# Side-chain changes in a nanobody designed against 2-hydroxy-3-oxopropionate reductase

Target, 2-hydroxy-3-oxopropionate reductase from Enterobacteriaceae: MKLGFIGLGIMGTPMAINLARAGHQLHVTTIGPVADELLSLGAVSVETARQVTEAADIIFIMVPDTPQVEEVSVG

Starting nanobody, numbered sequentially along its chain: EVQLVESGGGVVQPGGSLRLSCAASGFTISDYAMYWYRQAAGIERELIASIITPHLLGIVKSVKGRFTISRDNSENTMYLQMNSLRAEDTGLYYCATNRNGNILDEETFHWGQGTLVTVSS

Modelled complex:
């Protein structure tokens, strides 16, 4: 299963590393620089969200820490 | 004593909508990773949507744009809004949770009993 991450930053990078260590192929867009460990584990950095969705089977999206808890959605 | 109870499944026509609920007890859903899985007949369970952290949501490509995962922390309940349903969406829908958010570590999952969704004309 290929995993896609859109908007990966400081808060999501540790989880992405854990999944990469578990053997998943990752395609990521990032807010800042891509963590070196993630690249060394074989993650592919791409420029756009579209590239992530074209490459991945499941798409993970970073959302802001907003107060709209009943509106936490991916769609 | 983690418990998950799914509800909201039923029979619906193609193009229809259903909203599944996963009521959690024994833990606070905002502190755990929460998942929706589905299992069609003859197929292994598949992850379809997740809230890994309050900031990290996942959805499988085949339902992206049709299904929306959400939660209501005050009711300790996660939801799956399913729109534009198709025959291939038929299956048993499970919610699941673990503490570490590792989607590969299904041995650490606590599972609900499942709620059946049937899409047929």
């Amino acid at each position: 299963m290929k995993l896609g991450f859109i908007g990966l930053g400081i808060m999501g990078t540790p989880m992405a590393i854990n999944l990469a260590r578990a053997g998943h192929q990752l395609h990521v867009t990032t807010i800042g620089p891509v963590a070196d460990e993630l690249l060394s584990l074989g993650a592919v950095s791409v420029e756009t969200a579209r590239q992530v969705t074209e490459a991945a089977d499941i798409i993970f999206i970073m959302v802001p820490d907003t107060p709209q808890v009943e509106e936490v959605s991916v769609g | 004593e983690v418990q998950l109870v799914e509800s909201g499944g039923g029979v619906v026509q193609p193009g229809g909508s259903l909203r599944l609920s996963c009521a959690a007890s024994g833990f606070t859903i905002s502190d755990y990773a929460m998942y929706w899985y589905r299992q069609a007949a003859g197929i292994e369970r598949e992850l379809i949507a997740s809230i890994i952290t309050p900031h990290l949501l996942g959805i499988v490509k085949s339902v992206k744009g049709r299904f929306t995962i959400s939660r209501d922390n005050s009711e300790n309940t996660m939801y799956l809004q399913m729109n534009s349903l198709r025959a291939e969406d038929t299956g048993l829908y499970y919610c699941a949770t673990n503490r570490n958010g590792n989607i590969l570590d299904e041995e650490t999952f606590h599972w609900g009993q499942g709620t059946l969704v049937t899409v047929s004309s």

All structures and binding effects described here are computed, not measured.

## Round 1: Ile52→Phe and Gly58→Tyr

The Ile52→Phe, Gly58→Tyr variant is predicted to bind less tightly than the starting design, which remains the parent. In the parent's CDR2, Ile52 rests against target Met15 and Phe60, while Gly58 only grazes target Ile58, Ile59 and Phe60. The variant cannot be placed reliably, so its contacts are unknown. Two added rings may crowd this part of the target.

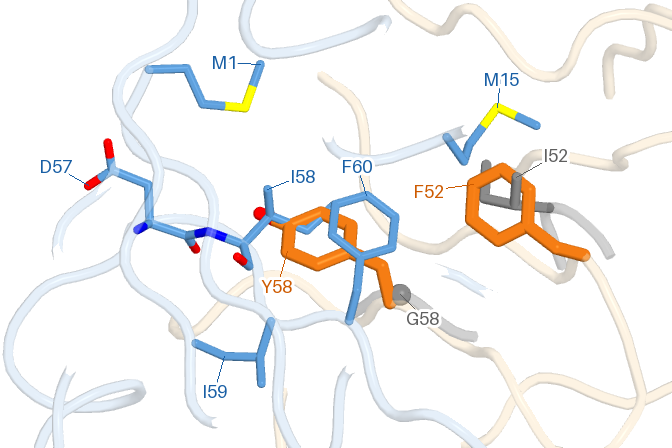
Ile52→Phe and Gly58→Tyr overlaid on the parent's pose, with old side chains gray, new ones orange, and target residues, including Met15, Ile58 and Phe60, blue. Each close-up shows one of several predicted models, with close polar atoms joined by dashes; the text counts only contacts that most of the models share.

## Round 2: Gly58→Tyr

Predicted affinity for the Gly58→Tyr variant falls sharply, and the change is dropped. No dependable pose emerges. Binder Gly58 lies between Leu57 and Ile59, whose backbones hydrogen-bond to target Ile61 and Ile59, respectively. Having no side chain, glycine probably permits a close approach between the strands that tyrosine obstructs.

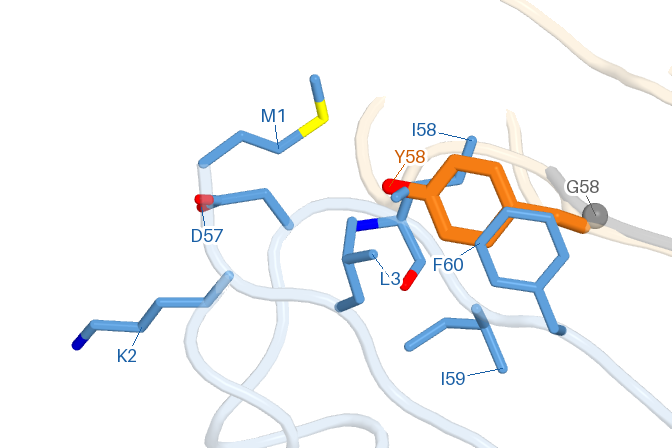
Gly58→Tyr overlaid on the parent's pose, beside target Ile58, Ile59 and Phe60.

## Round 3: Gly58→Glu and Ile59→Tyr

With Gly58→Glu and Ile59→Tyr, computed affinity is severely compromised, and the parent stands. The parent pairs its Ile59 backbone with target Ile59, whereas the variant's placement is uncertain. Glutamate would bring bulk and charge against a hydrophobic strand, a plausible cause of the loss, although this round cannot separate the two changes.

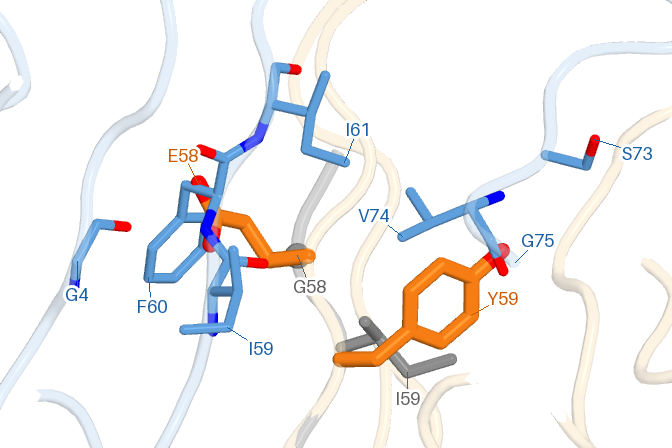
Gly58→Glu and Ile59→Tyr overlaid on the parent's pose, near target Ile59, Phe60 and Ile61.

## Round 4: Leu56→Tyr and Ile59→Asp

The Leu56→Tyr, Ile59→Asp variant is expected to bind far worse and is set aside. Parent Leu56 nestles among target Phe5, Met15, Phe60 and Met62, but the variant has no trustworthy pose. Tyrosine may be too large for that nonpolar pocket, and aspartate, a poor strand former, could weaken the backbone pairing at binder position 59.

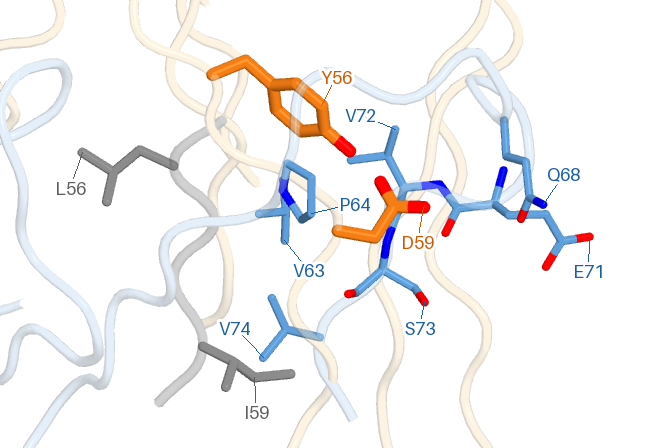
Leu56→Tyr and Ile59→Asp overlaid on the parent's pose, with target Val63, Pro64 and Val72.

## Round 5: Ser50→Arg and Leu56→Phe

The Ser50→Arg, Leu56→Phe variant is modelled as binding much less tightly than the parent, which is retained. Binder Ser50 originally just brushes target Phe60, part of the pocket around binder Leu56. The new contacts cannot be assigned. Either a long charged side chain beside this hydrophobic patch or a rigid ring within it could be responsible.

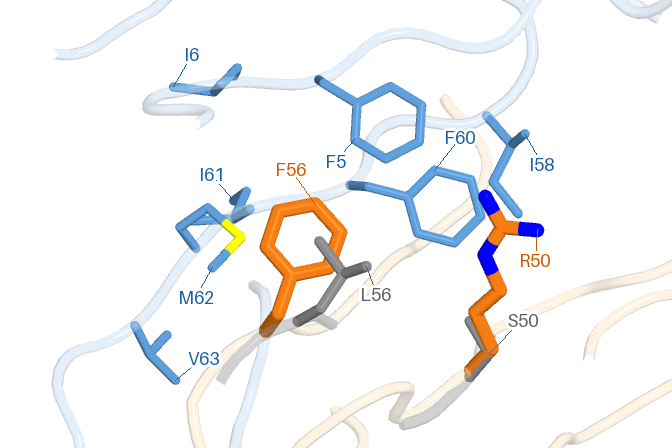
Ser50→Arg and Leu56→Phe overlaid on the parent's pose, near target Phe5, Phe60 and Met62.

## Round 6: Asn102→Gly

Predicted affinity for the Asn102→Gly variant stays about the same, so the parent is kept. Neither asparagine nor glycine at this CDR3 position makes a persistent contact with the target, which suggests that the amide contributes little in this design.

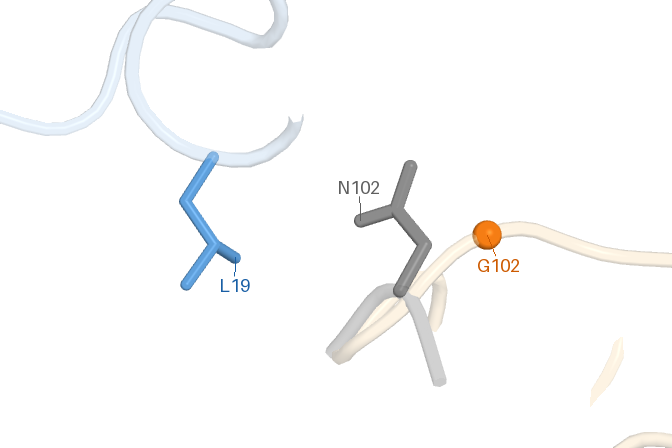
Asn102→Gly, shown with target Leu19.

## Round 7: Leu57→Tyr and Gly58→Arg

With Leu57→Tyr and Gly58→Arg, modelled affinity is greatly reduced, and neither change is kept. Parent Leu57 pairs its backbone with target Ile61 and leans on target Val63 and Val72. The variant cannot be positioned with confidence. Arginine at binder position 58 may hold the strands apart, although a cost from the tyrosine cannot be excluded.

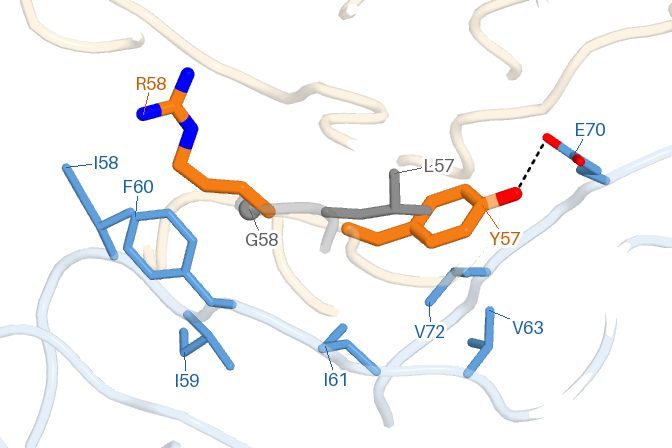
Leu57→Tyr and Gly58→Arg, with target Phe60, Ile61, Val63 and Val72.

## Round 8: Ile52→Tyr and Leu56→Phe

The Ile52→Tyr, Leu56→Phe variant is predicted to bind worse and is not adopted. In the parent, both aliphatic side chains touch target Met15 and Phe60. No reliable arrangement is found for their aromatic replacements, perhaps because two rings compete for the same limited space.

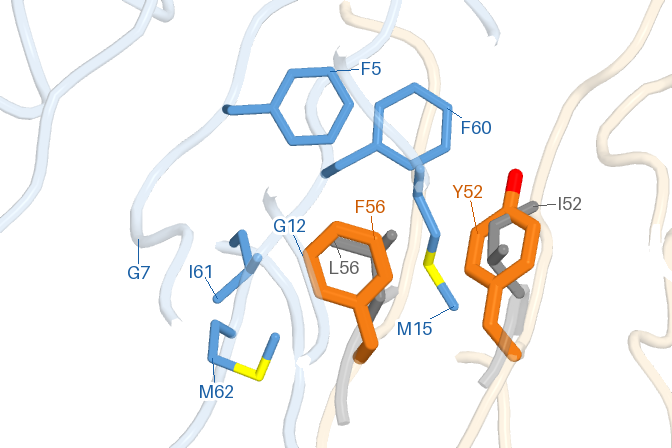
Ile52→Tyr and Leu56→Phe, with target Phe5, Met15, Phe60 and Met62.

## Round 9: His55→Trp and Asn102→Val

The His55→Trp, Asn102→Val variant is expected to bind about as tightly as the parent and does not replace it. In CDR2, His55 contacts target Met11 and Asp65, and both its backbone and its side chain hydrogen-bond to the backbone of target Val63. Tryptophan keeps the bond between backbones and lies against target Met11 and Val63, giving up the side-chain bond and the Asp65 contact. Binder Thr53 gains contact with target Met15, while Val102 remains unengaged. The gains and losses may cancel.

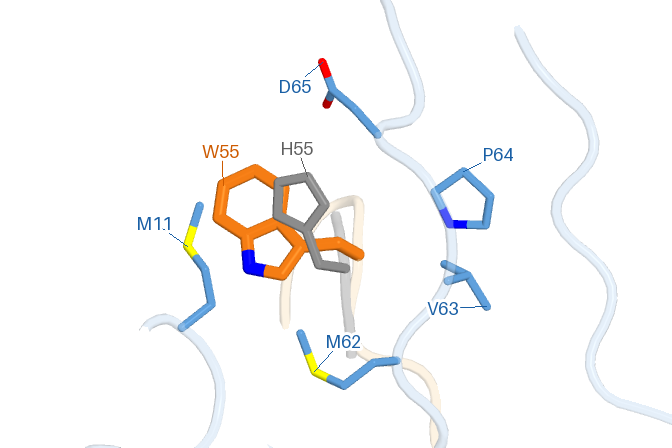
His55→Trp, with target Met11, Val63 and Asp65.

## Round 10: His55→Lys and Leu104→Asn

Predicted affinity for the His55→Lys, Leu104→Asn variant holds roughly level, leaving the parent in place. Lysine retains histidine's contacts except for the side-chain bond to target Val63. In CDR3, Leu104 touches target His24, whereas asparagine contacts and hydrogen-bonds to both His24 and the backbone of target Ala22. Binder Leu47 and Val60 also reach target Met1 and Ile58, respectively. The new hydrogen bonds may only repay the cost of displacing water.

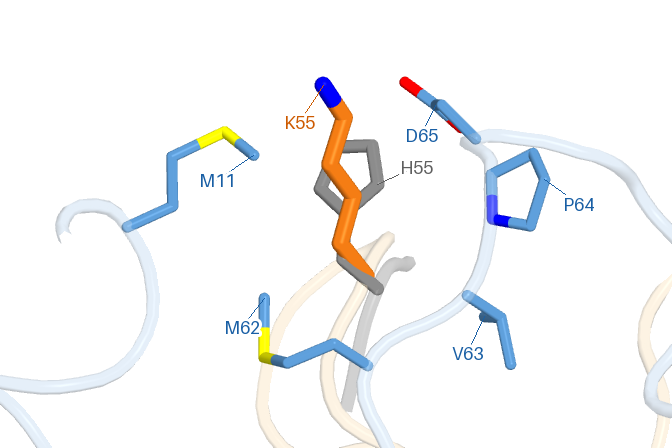
His55→Lys, with target Met11, Val63 and Asp65.

## Round 11: His55→Arg and Leu57→Phe

With His55→Arg and Leu57→Phe, computed affinity is essentially unaltered, and the parent stays. Both positions keep their backbone pairing, with target Val63 and Ile61. Arginine still touches target Asp65 but loses Met11 and the side-chain bond to Val63, while phenylalanine adds target Glu70 and Glu71 to leucine's contacts. Binder framework residues Gly65, Ile69 and Ser70 also engage the target's C-terminal end. The contacts do not explain why this broader interface brings no predicted gain.

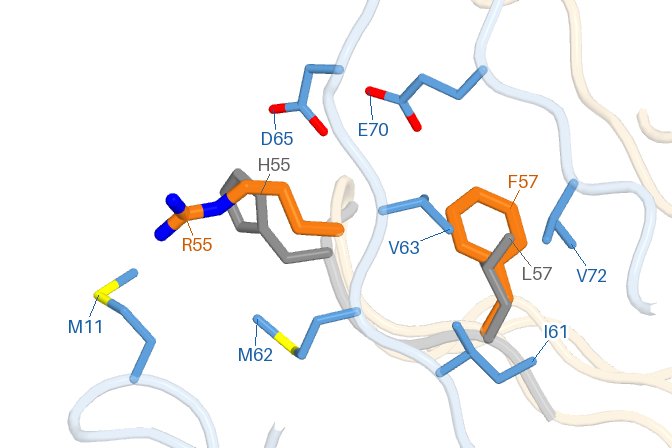
His55→Arg and Leu57→Phe, with target Ile61, Val63, Asp65 and Glu70.

## Round 12: Gly58→Pro and Ile103→Tyr

The Gly58→Pro, Ile103→Tyr variant is modelled as binding far worse and is discarded. In the parent, Gly58 skims the target strand and Ile103 sits against target Leu19; the variant's pose is unresolved. Proline restricts the backbone and lacks an amide hydrogen, so it could distort the paired strand. Tyrosine may also fit poorly beside target Leu19.

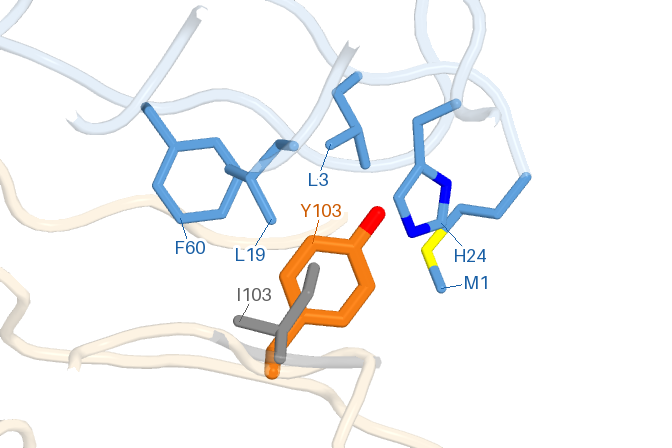
Ile103→Tyr overlaid on the parent's pose, near target Leu3, Leu19, His24 and Phe60.

## Round 13: Ile51→Pro and Ile59→Phe

The Ile51→Pro, Ile59→Phe variant is predicted to bind less tightly than the parent, which carries on unchanged. Parent Ile51 has no lasting target contact, and parent Ile59 bonds through its backbone to target Ile59. The variant yields no dependable contacts. Proline may act indirectly by reshaping CDR2, but its effect cannot be separated from that of phenylalanine.

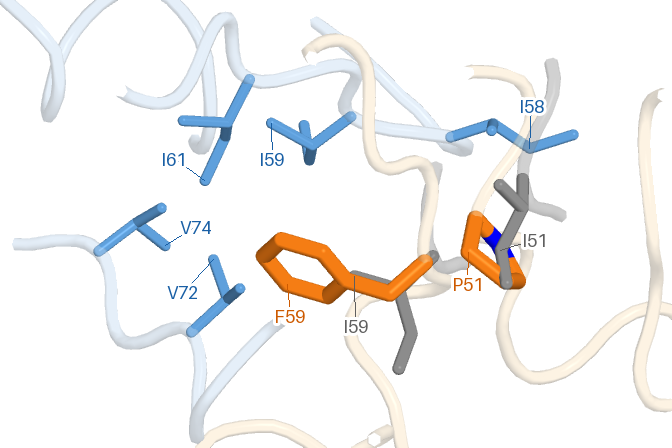
Ile51→Pro and Ile59→Phe, with target Ile58, Ile59 and Ile61.

## Round 14: Leu104→Thr

Predicted affinity for the Leu104→Thr variant is about the same, and the change is not retained. Threonine touches target His24 as leucine does. Binder Ile103 trades target Leu19 for His24, and binder His55 loses contact with target Asp65. Leucine's larger hydrophobic surface appears to offer no net advantage here.

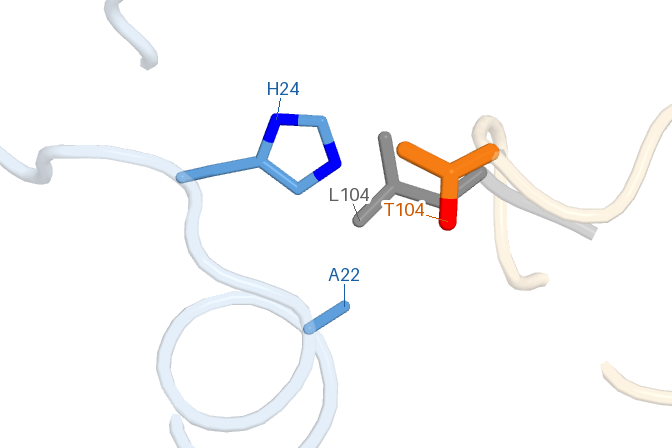
Leu104→Thr, with target Ala22 and His24.

## Round 15: Leu104→Asn

With Leu104→Asn alone, modelled affinity is effectively unaltered, so the parent remains. Asparagine again supplements the contact at target His24 with hydrogen bonds to that residue and to the backbone of target Ala22. Binder His55 and Lys61 cease to pack against target Asp65 and Asp57, respectively. As in round 10, added polar bonds at this site seem to yield little.

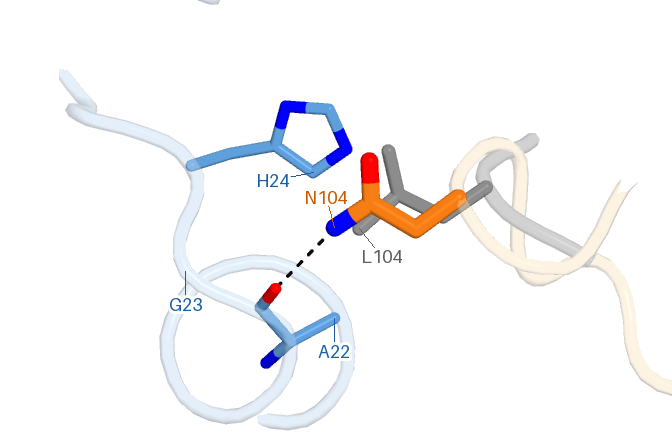
Leu104→Asn, with target Ala22, Gly23 and His24.

## Round 16: Leu104→Gly

The Leu104→Gly variant is expected to bind better and becomes the parent. Glycine gives up leucine's contact with target His24 and forms no stable replacement. Elsewhere, binder Leu47, Thr53 and Val60 gain contacts with target Met1, Met15 and Ile58, respectively, while binder Lys61 no longer rests on target Asp57. Since threonine and asparagine bring no predicted gain, the benefit may come from removing the side chain entirely, or from glycine's flexibility, letting the binder settle against the hydrophobic surface.

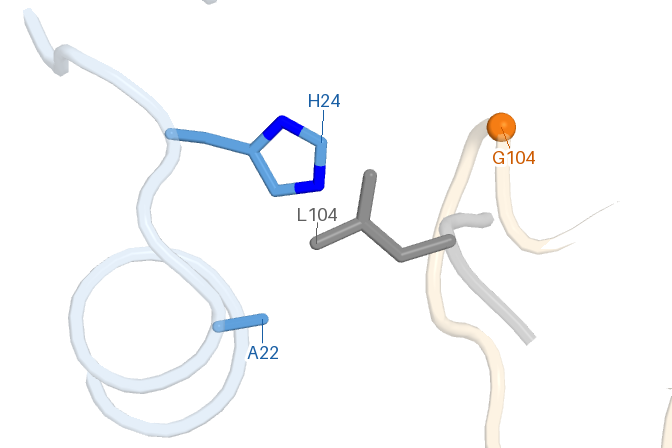
Leu104→Gly, with target Ala22 and His24.

## Round 17: Ile103→Trp

The Ile103→Trp variant is predicted to bind much less tightly than the Gly104 parent, which is kept. In that parent, Ile103 fits among target Leu3, Leu19 and Phe60, and its backbone hydrogen-bonds to target His24. Tryptophan retains only the Leu19 and Phe60 contacts, and the pose shifts. Binder Leu47 loses target Met1 and Ile58, and binder Thr53 loses target Met15, although binder Lys61 gains contacts with target Glu54 and Asp57. The indole is probably too bulky and levers the binder out of position.

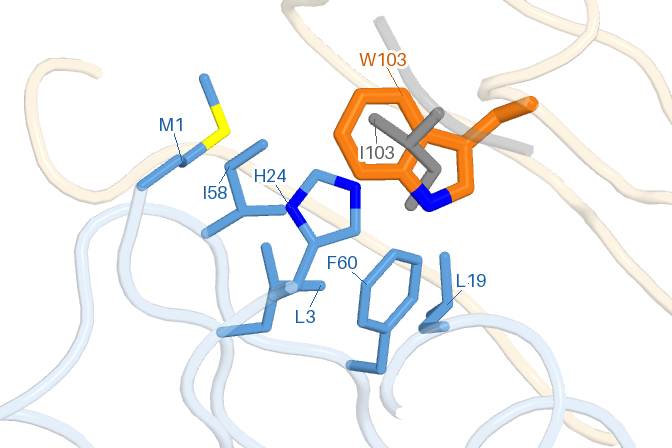
Ile103→Trp, with target Leu3, Leu19, His24 and Phe60.

## Round 18: Ile52→Leu and Ile59→Tyr

Predicted affinity for the Ile52→Leu, Ile59→Tyr variant goes up, and both changes are carried forward. Leucine keeps the contacts with target Met15 and Phe60, tyrosine keeps the backbone bond to target Ile59, and binder Ser50 now rests against target Phe60. Leucine's different branching may improve the fit, but neither change can be credited alone. Tyrosine's acceptance here suggests that Gly58→Glu is the main liability in round 3.

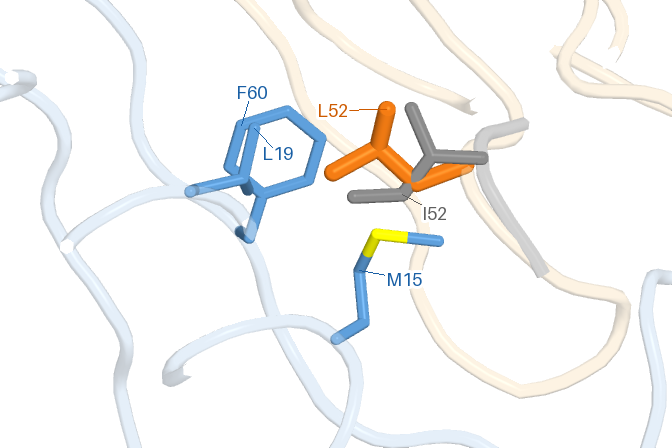
Ile52→Leu, with target Met15, Leu19 and Phe60.

## Ile52→Leu, Ile59→Tyr and Leu104→Gly combined

The highest-ranked design carries these three changes: EVQLVESGGGVVQPGGSLRLSCAASGFTISDYAMYWYRQAAGIERELIASILTPHLLGYVKSVKGRFTISRDNSENTMYLQMNSLRAEDTGLYYCATNRNGNIGDEETFHWGQGTLVTVSS

It is predicted to bind far better than the starting design, and its interface is modelled with moderate confidence. Alongside the strand pairing, binder Ile51, Pro54, Ser70 and Arg71 engage the target loop from Asp65 to Pro67, with a salt bridge between binder Arg71 and target Asp65. Binder Asn102 now hydrogen-bonds to target His24. Binder Asp72 and Glu75 lie near target Glu71, a possible repulsion that no round tests.

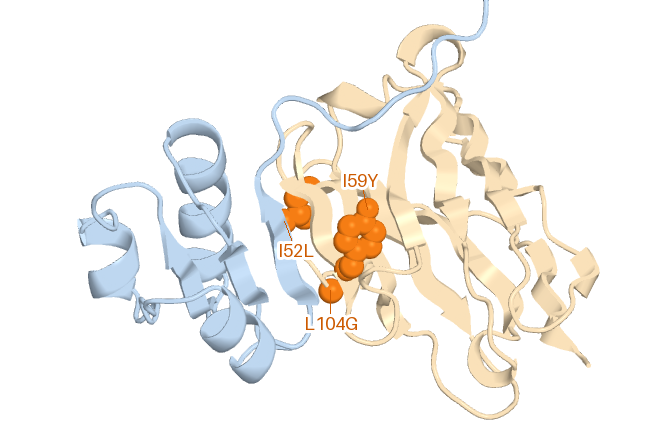
The whole final complex, with the target pale blue, the binder pale orange, and Ile52→Leu, Ile59→Tyr and Leu104→Gly marked by orange spheres.

## What the predictions favor

The predictions favor a binder whose residues 55, 57 and 59 pair through their backbones with target Val63, Ile61 and Ile59. Side chains there have some latitude: position 55 accepts histidine, tryptophan, lysine or arginine, position 57 leucine or phenylalanine, and position 59 isoleucine or tyrosine. Medium-sized aliphatic residues, namely binder Leu52, Leu56 and Ile103, suit the hydrophobic surface around target Met15, Leu19 and Phe60. Glycine is preferred at binder positions 58 and 104.

The predictions argue most directly against replacing binder Gly58 and against tryptophan at position 103. Aromatic rings at binder positions 52 and 56, arginine at 50, proline at 51 and aspartate at 59 also look unfavorable, though each is tested only alongside another change. Overall, close backbone pairing and well-fitted hydrophobic side chains appear to matter more to this target than added bulk or extra polar contacts.